Changing a minibinder against a Streptomyces C39 peptidase domain

The target is a cysteine peptidase family C39 domain-containing protein from an unclassified Streptomyces.

Target sequence: MRGLIDRLRGHRVPVRLQEQTWDCGPACLYMTLRYHGIDASLHRIRDAMDVGGAGVSARVLLETGRKLGLQGRGLRVSAKGLARLPPGSILHWNPDHYVVLEGVRGRKVLIVDPASGRRRLDAETVASAFCGIALEFYPVADG

Starting binder: MPEIEPIDFSDPEQIREHYRLVAEERPFRNPELWERFLEKLESASDERIREYFVNGGGPGSAFLVR

Predicted structure:
């Protein structure tokens, strides 16, 4: 375990672009799992979600993460609170989208958007796009 | 609002209250889409809200059009 985490010590959220407009949830969870050293294909992630329709709810993301080795919780988060969230948190964005938080650096918020890749955003852009809901994920030793 | 606090996605009133507070605090970049989302949250049944946040709807679903 420690050796795998050390190999990921670059601690960047990897970029994974969504394949369809409704795939933002699975793509975000893929990136979060990779950030925590969990190697699951997008196909395996979708299979674990066991949903038949388009779109993926916050609960399904949390439950799927749990099946694959992450605990998580839903949070209300102010724009200022983003600095306290760990990398790999999934953010509800522009009411119909998800993005992954990479971190806050100075006055910029770094995200990976499954529609467009890495973005560095100023506070005004975050305030107009972040819906104030985040999913925090953290690894577990044993389930 | 506090910087971070838990939210229970299975409680539709917590979800409505969250978005009421957000709408009071700031404008959104896509105001027409945002207004429809807020209107849907306020008018939707508890079951419909749970469908979006709990049961499998979520971003990319038809919530905003139905």
């Amino acid at each position: 375990m420690r050796g795998l985490i050390d190999r990921l010590r670059g601690h960047r959220v990897p970029v994974r672009l969504q394949e369809q407009t409704w795939d933002c949830g699975p793509a975000c969870l893929y990136m979060t799992l990779r950030y925590h050293g969990i190697d699951a294909s997008l196909h395996r992630i979708r299979d674990a979600m066991d949903v038949g329709g388009a779109g993926v709810s916050a609960r399904v993301l949390l439950e799927t993460g749990r099946k694959l080795g992450l605990q998580g919780r839903g949070l209300r988060v102010s724009a200022k609170g983003l600095a306290r969230l760990p990398p790999g948190s999934i953010l509800h964005w522009n009411p119909d989208h998800y993005v992954v938080l990479e971190g806050v650096r100075g006055r910029k918020v770094l995200i990976v958007d499954p529609a467009s890749g890495r973005r560095r955003l100023d506070a005004e852009t975050v305030a107009s796009a972040f819906c104030g809901i985040a999913l925090e994920f953290y690894p577990v030793a044993d389930g | 609002m506090p910087e971070i606090e838990p939210i229970d996605f299975s409680d539709p009133e917590q979800i409505r209250e969250h978005y009421r507070l957000v709408a009071e605090e700031r404008p959104f970049r896509n105001p027409e889409l945002w207004e429809r989302f807020l209107e849907k949250l306020e008018s939707a049944s508890d079951e419909r809200i749970r469908e979006y946040f709990v049961n499998g709807g979520g971003p990319g679903s038809a919530f905003l059009v139905r």

The structures and binding effects described here, however believable, come from computation and have not been measured.

Q: What does F28→L do to the starting binder?

A: This mutant is predicted to bind better and becomes the incumbent. The loop phenylalanine only grazes target S128, and leucine just brushes A127 and S128. Elsewhere, binder Y19 moves from target C131 onto H92 and I133, and binder L33 settles on target P95, although binder Y52 and V54 lose hydrogen bonds. The benefit may therefore be indirect.

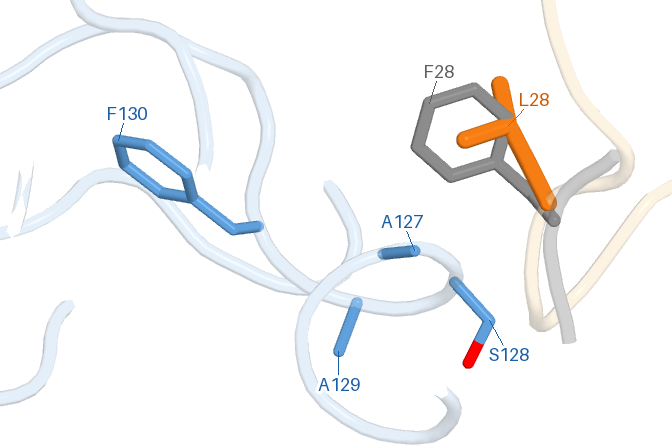
F28→L beside target A127, S128, A129 and F130, with the old side chain gray, the new one orange and the target's residues blue. Only one of the repeated predictions is pictured each time, with dashes for its possible hydrogen bonds; the text goes by what most predictions agree on, which may be fewer bonds.

Q: What happens when Y19→F/L21→E/G56→D is added?

A: Predicted binding improves, and all three changes join the incumbent. In the binder's first helix, F19 gives up tyrosine's hydrogen bond to target H92 and lies against C131 and I133. Nearby, E21 forms a salt bridge with target R76, a positive residue that leucine hardly reached. In the binder's loop, D56 rests on target V51. Any of these changes could account for the gain.

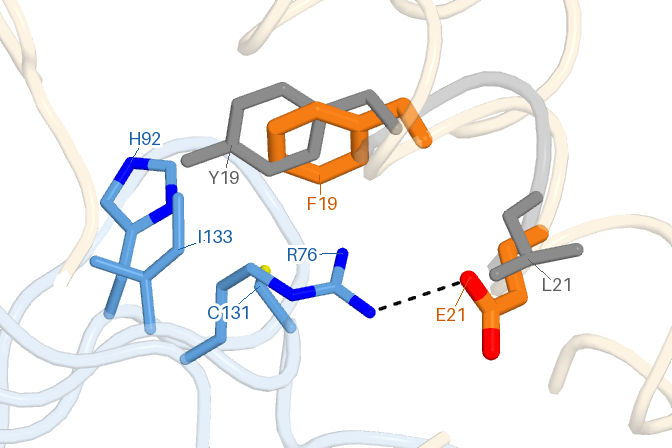
Y19→F and L21→E with target R76, H92, C131 and I133.

Q: How does R29→M compare with the incumbent?

A: It is predicted to bind about equally well and is not kept. Like arginine, this loop methionine leans on target S128, and it adds contact with A129 and a backbone hydrogen bond to S128. The positive charge appears dispensable.

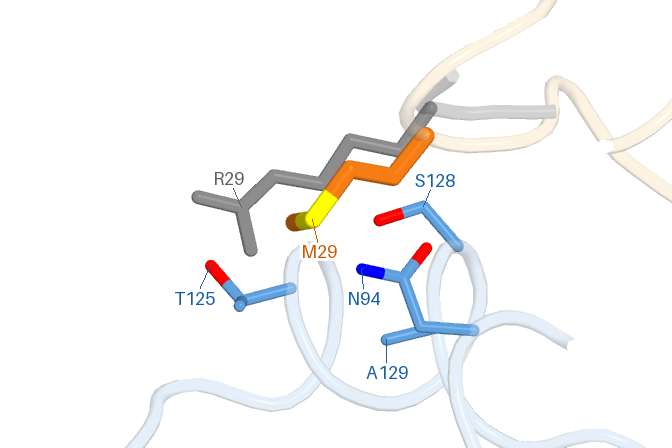
R29→M with target N94, T125, S128 and A129.

Q: And V65→L, near the binder's C-terminus?

A: Predicted binding is essentially unchanged, so valine stays. Neither residue makes lasting contact with the target, which probably leaves the extra carbon little to do.

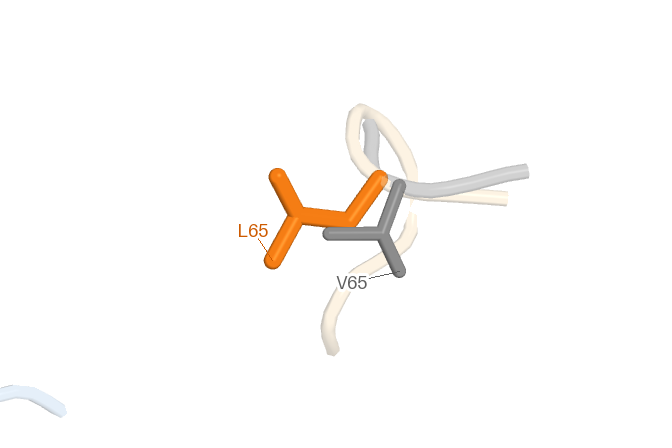
V65→L, with no target residue close enough to draw.

Q: What comes of S61→F?

A: The mutant is predicted to bind worse and is dropped. Serine skims target G55, whereas phenylalanine finds no steady partner. Binder F19 also slides from target C131 to H92, and binder Y52 loses its hydrogen bonds to target H92 and D96. A bulky ring may disturb this binder loop while offering nothing in return.

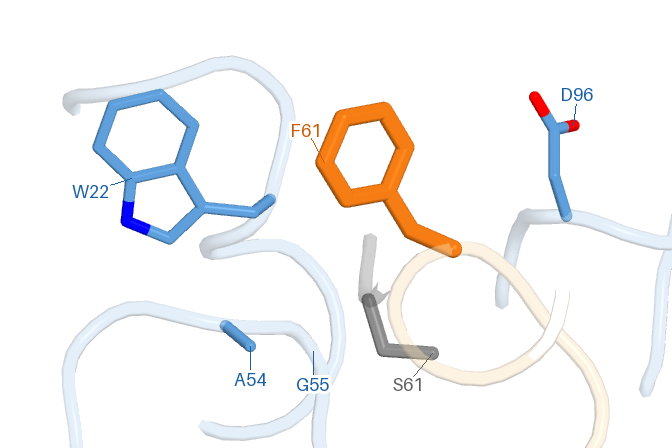
S61→F with target W22, A54, G55 and D96.

Q: How does P27→Q/N55→L/P59→A fare?

A: Worse binding is predicted, and the incumbent stands. Binder P59 nestles against target H92, D96, H97 and Y98, but alanine only grazes W22 and D96. Binder L55 trades a hydrogen bond with target S57 for backbone bonds to G55 and V56, while binder Q27 loses proline's faint contacts. The binder also shifts on the target. Losing P59's packing is a plausible cause, though untested alone.

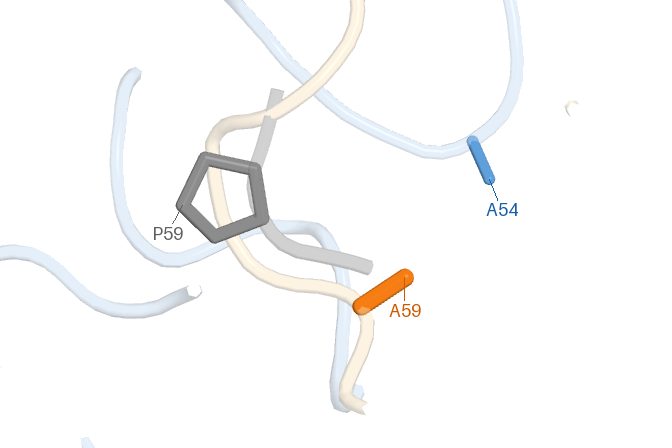
P59→A near target A54, with the old binder laid onto the new pose.

Q: What about F37→Y in the second helix?

A: The mutant is predicted to bind much like the incumbent and is set aside. Either ring rests on target P95, so the hydroxyl seems tolerated. Binder F19 and Y52 rearrange as they do with S61→F, suggesting that those movements alone need not weaken predicted binding.

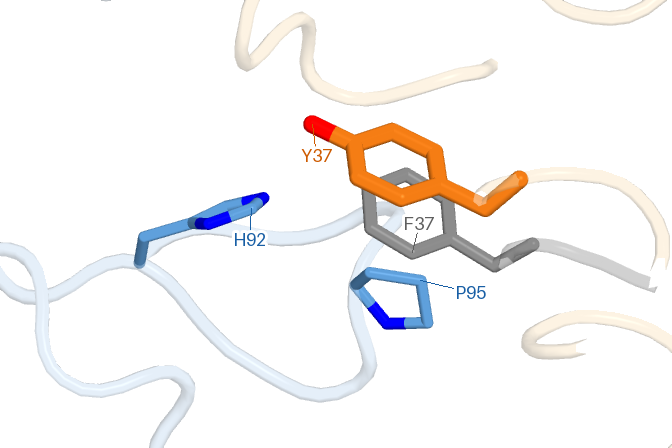
F37→Y with target H92 and P95.

Q: Where does D56→L/P59→K/L64→H lead?

A: It is predicted to bind worse, so none of these loop changes is retained. Binder L56 lies on target D96 and Y98 instead of V51. Binder K59 loses proline's whole resting place, and binder H64 loses leucine's contact with target D96. This again hints that a compact proline suits position 59, although its companions may share the blame.

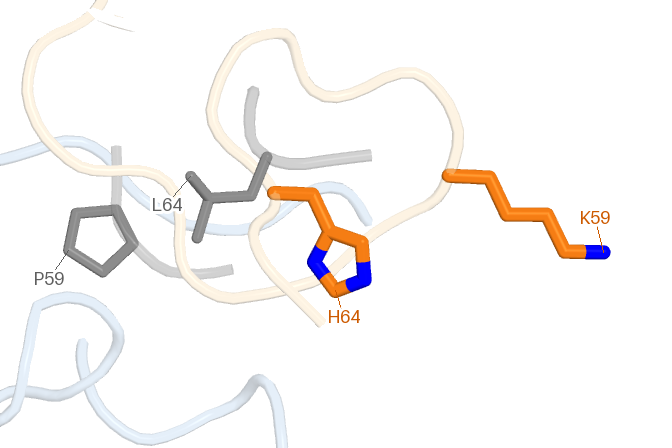
P59→K and L64→H, with the old binder laid onto the new pose and no target residue close enough to draw.

Q: What is the effect of E21→L/V54→L/S61→F?

A: Predicted binding is far worse, and the mutant is discarded. Binder L21 cannot keep the salt bridge to target R76. At the end of the third helix, binder L54 still touches target R59 but loses the hydrogen bond to S57, and binder F61 again has no partner. Since S61→F alone is less damaging, the other changes probably add to the cost, singly or together.

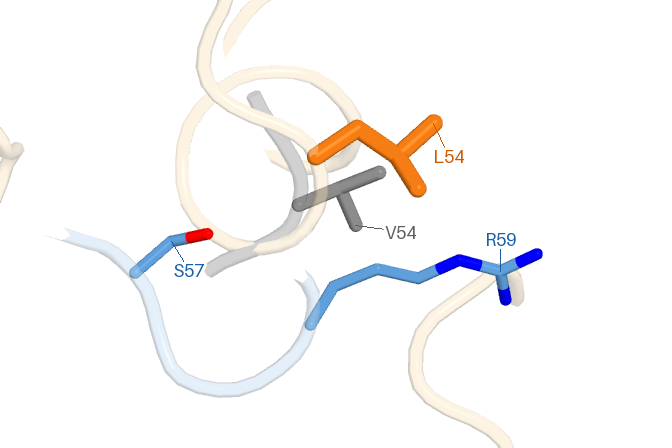
V54→L with target S57 and R59.

Q: How does M1→R/E5→W/F53→L turn out?

A: This mutant is predicted to bind worse and goes no further. Binder R1 loses methionine's contact with target R76 and S78. In the binder's strand, W5 keeps the backbone pairing with target R76 but has no charge for a salt bridge. Binder L53 loses phenylalanine's packing on target H92 and its backbone bonds to A58 and R59. These losses cannot be weighed separately.

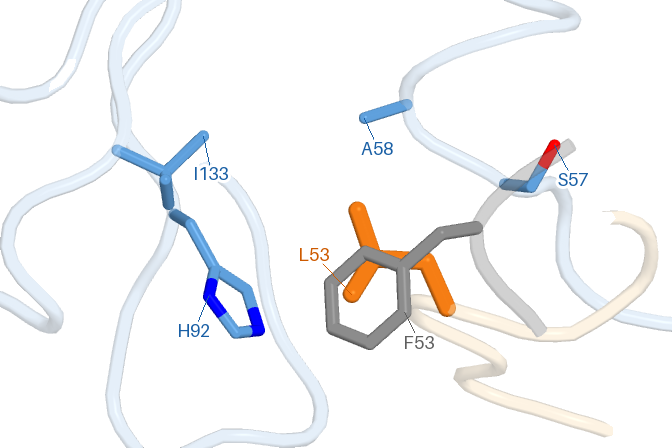
F53→L with target S57, A58, H92 and I133.

Q: What does F19→L do?

A: The mutant is predicted to bind far worse, so phenylalanine remains. Leucine still meets target C131 but no longer reaches I133, and binder G57 loses its backbone bond to target S57. Both tyrosine and phenylalanine can reach target I133, so a broad aromatic ring likely fills this site better than a shorter, branched side chain.

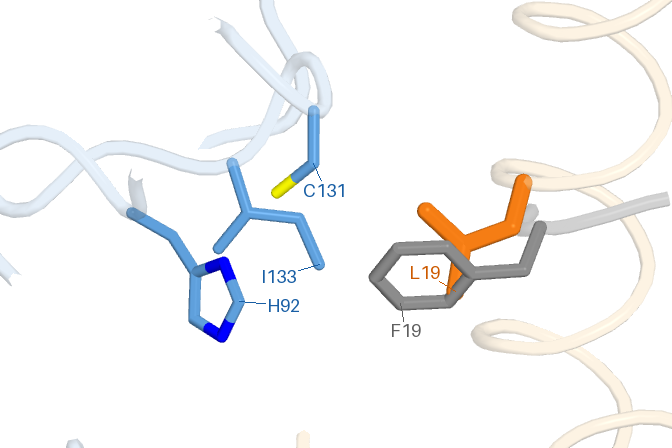
F19→L with target H92, C131 and I133.

Q: How about L33→K/F37→L/G57→R?

A: Predicted binding stays about level, and the incumbent is unchanged. In the binder's second helix, K33 keeps contact with target P95 and adds a salt bridge to D96, while L37 only grazes P95. Binder R57 loses glycine's backbone bonds to target V56 and S57. Gains and losses may cancel.

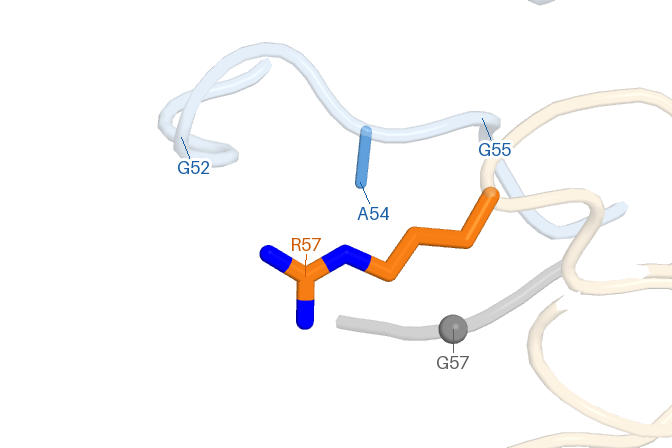
G57→R near target G52, A54 and G55, with the old binder laid onto the new pose.

Q: What happens with G57→L alone?

A: It is predicted to bind worse and is not adopted. Leucine merely brushes target V56, S57 and A58, without glycine's backbone hydrogen bonds. Glycine may permit a loop shape that larger residues resist. Arginine loses the same bonds, but its accompanying changes may have compensated.

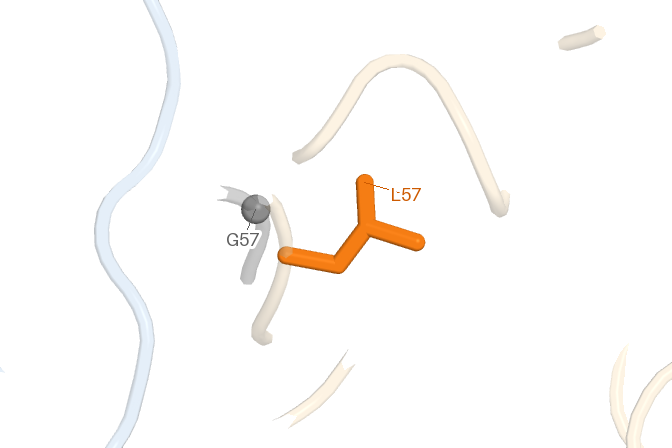
G57→L, with no target residue close enough to draw.

Q: What follows from R26→N?

A: The mutant is predicted to bind better and takes over as the incumbent. Arginine hydrogen-bonds to the backbone of target A127 and F130, whereas asparagine scarcely meets A127, so this loop residue's own contacts do not explain the gain. Elsewhere, binder W34 gains a hydrogen bond to the backbone of target S128, binder P59 bonds to target V56, and binder V65 reaches target D96. The shorter side chain may let the binder settle more closely.

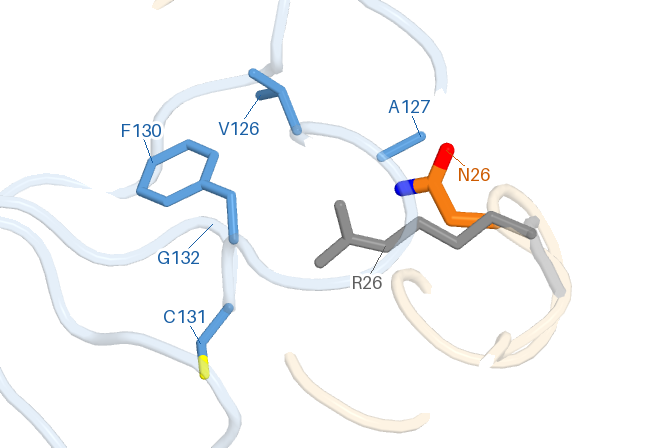
R26→N with target V126, A127, F130, C131 and G132.

Q: How does E3→Q/F9→Y/N55→A compare with this incumbent?

A: Far worse binding is predicted, and the changes are rejected. Binder Q3 keeps its backbone bond to target S78 but, being neutral, loses the salt bridges to K80 and R84. The more polar binder Y9 retains target A58, L62 and G74 but leaves hydrophobic I133 and L135. Binder A55 loses the hydrogen bond to target S57, and the whole binder shifts. No single change can be held responsible.

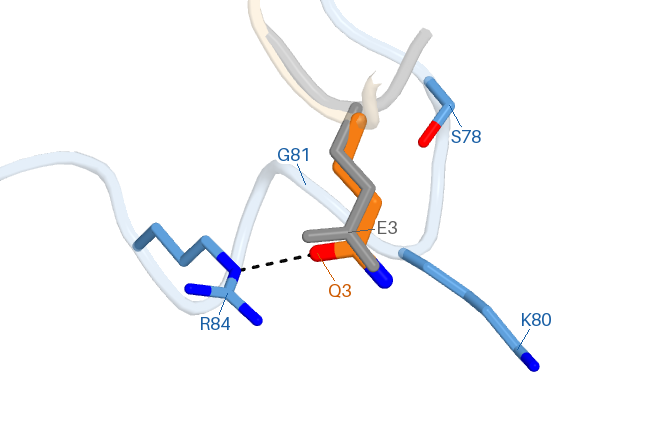
E3→Q with target S78, K80, G81 and R84.

Q: What does A62→G do?

A: Predicted binding is worse, so alanine is kept. The hydrogen bond between this loop's backbone and target D96 disappears, and binder F9 loses contact with target L62. Glycine's flexibility may leave the loop less well positioned.

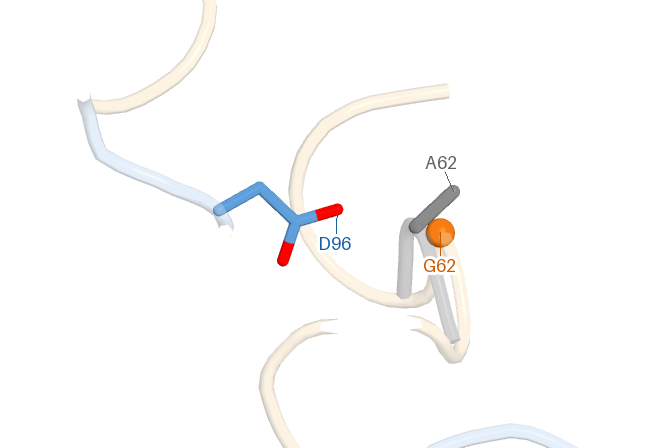
A62→G with target D96.

Q: Which design is best overall?

A: It is the incumbent carrying Y19→F/L21→E/R26→N/F28→L/G56→D, which is predicted to bind far better than the starting binder.

Final binder: MPEIEPIDFSDPEQIREHFREVAEENPLRNPELWERFLEKLESASDERIREYFVNDGGPGSAFLVR

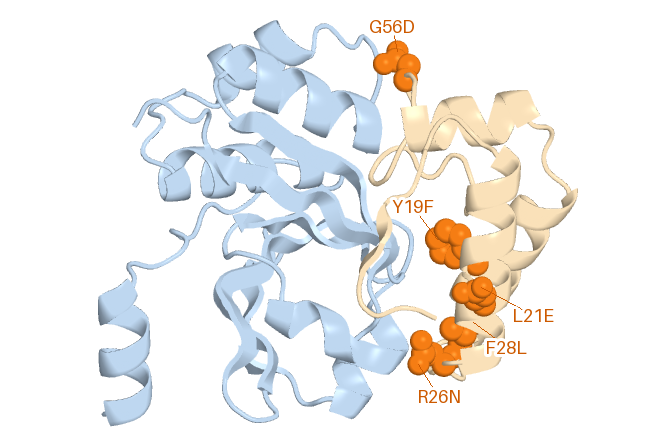
The final complex, with the target pale blue, the binder pale orange and side chains that differ from the start as orange spheres.

Q: What does this target want from a binder?

A: The predictions favor an N-terminal stretch whose backbone pairs with target G74, R76 and S78. Acidic binder residues suit the positive charges there, with E3 facing target K80 and R84, and E5 and E21 facing R76, though none is tested alone. Binder I4, I7 and F9 supply hydrophobic packing, and binder H18 hydrogen-bonds to target R76 and C131. The clearest side-chain preference is for an aromatic ring at binder position 19, against target C131 and I133.

Further along, the predictions favor binder W34 and a ring at 37 over target P95, backbone bonding from binder positions 53 to 57 to target V56 through R59, and binder P59 against target H92, H97 and Y98. Binder N26 and L28 are preferred to their larger predecessors despite little direct contact, while positions 29 and 65 tolerate the replacements tried.

They argue against leucine at binder positions 19 and 57, phenylalanine at 61 and glycine at 62. More tentatively, they discourage removing the charges at 3, 5 and 21 or replacing P59.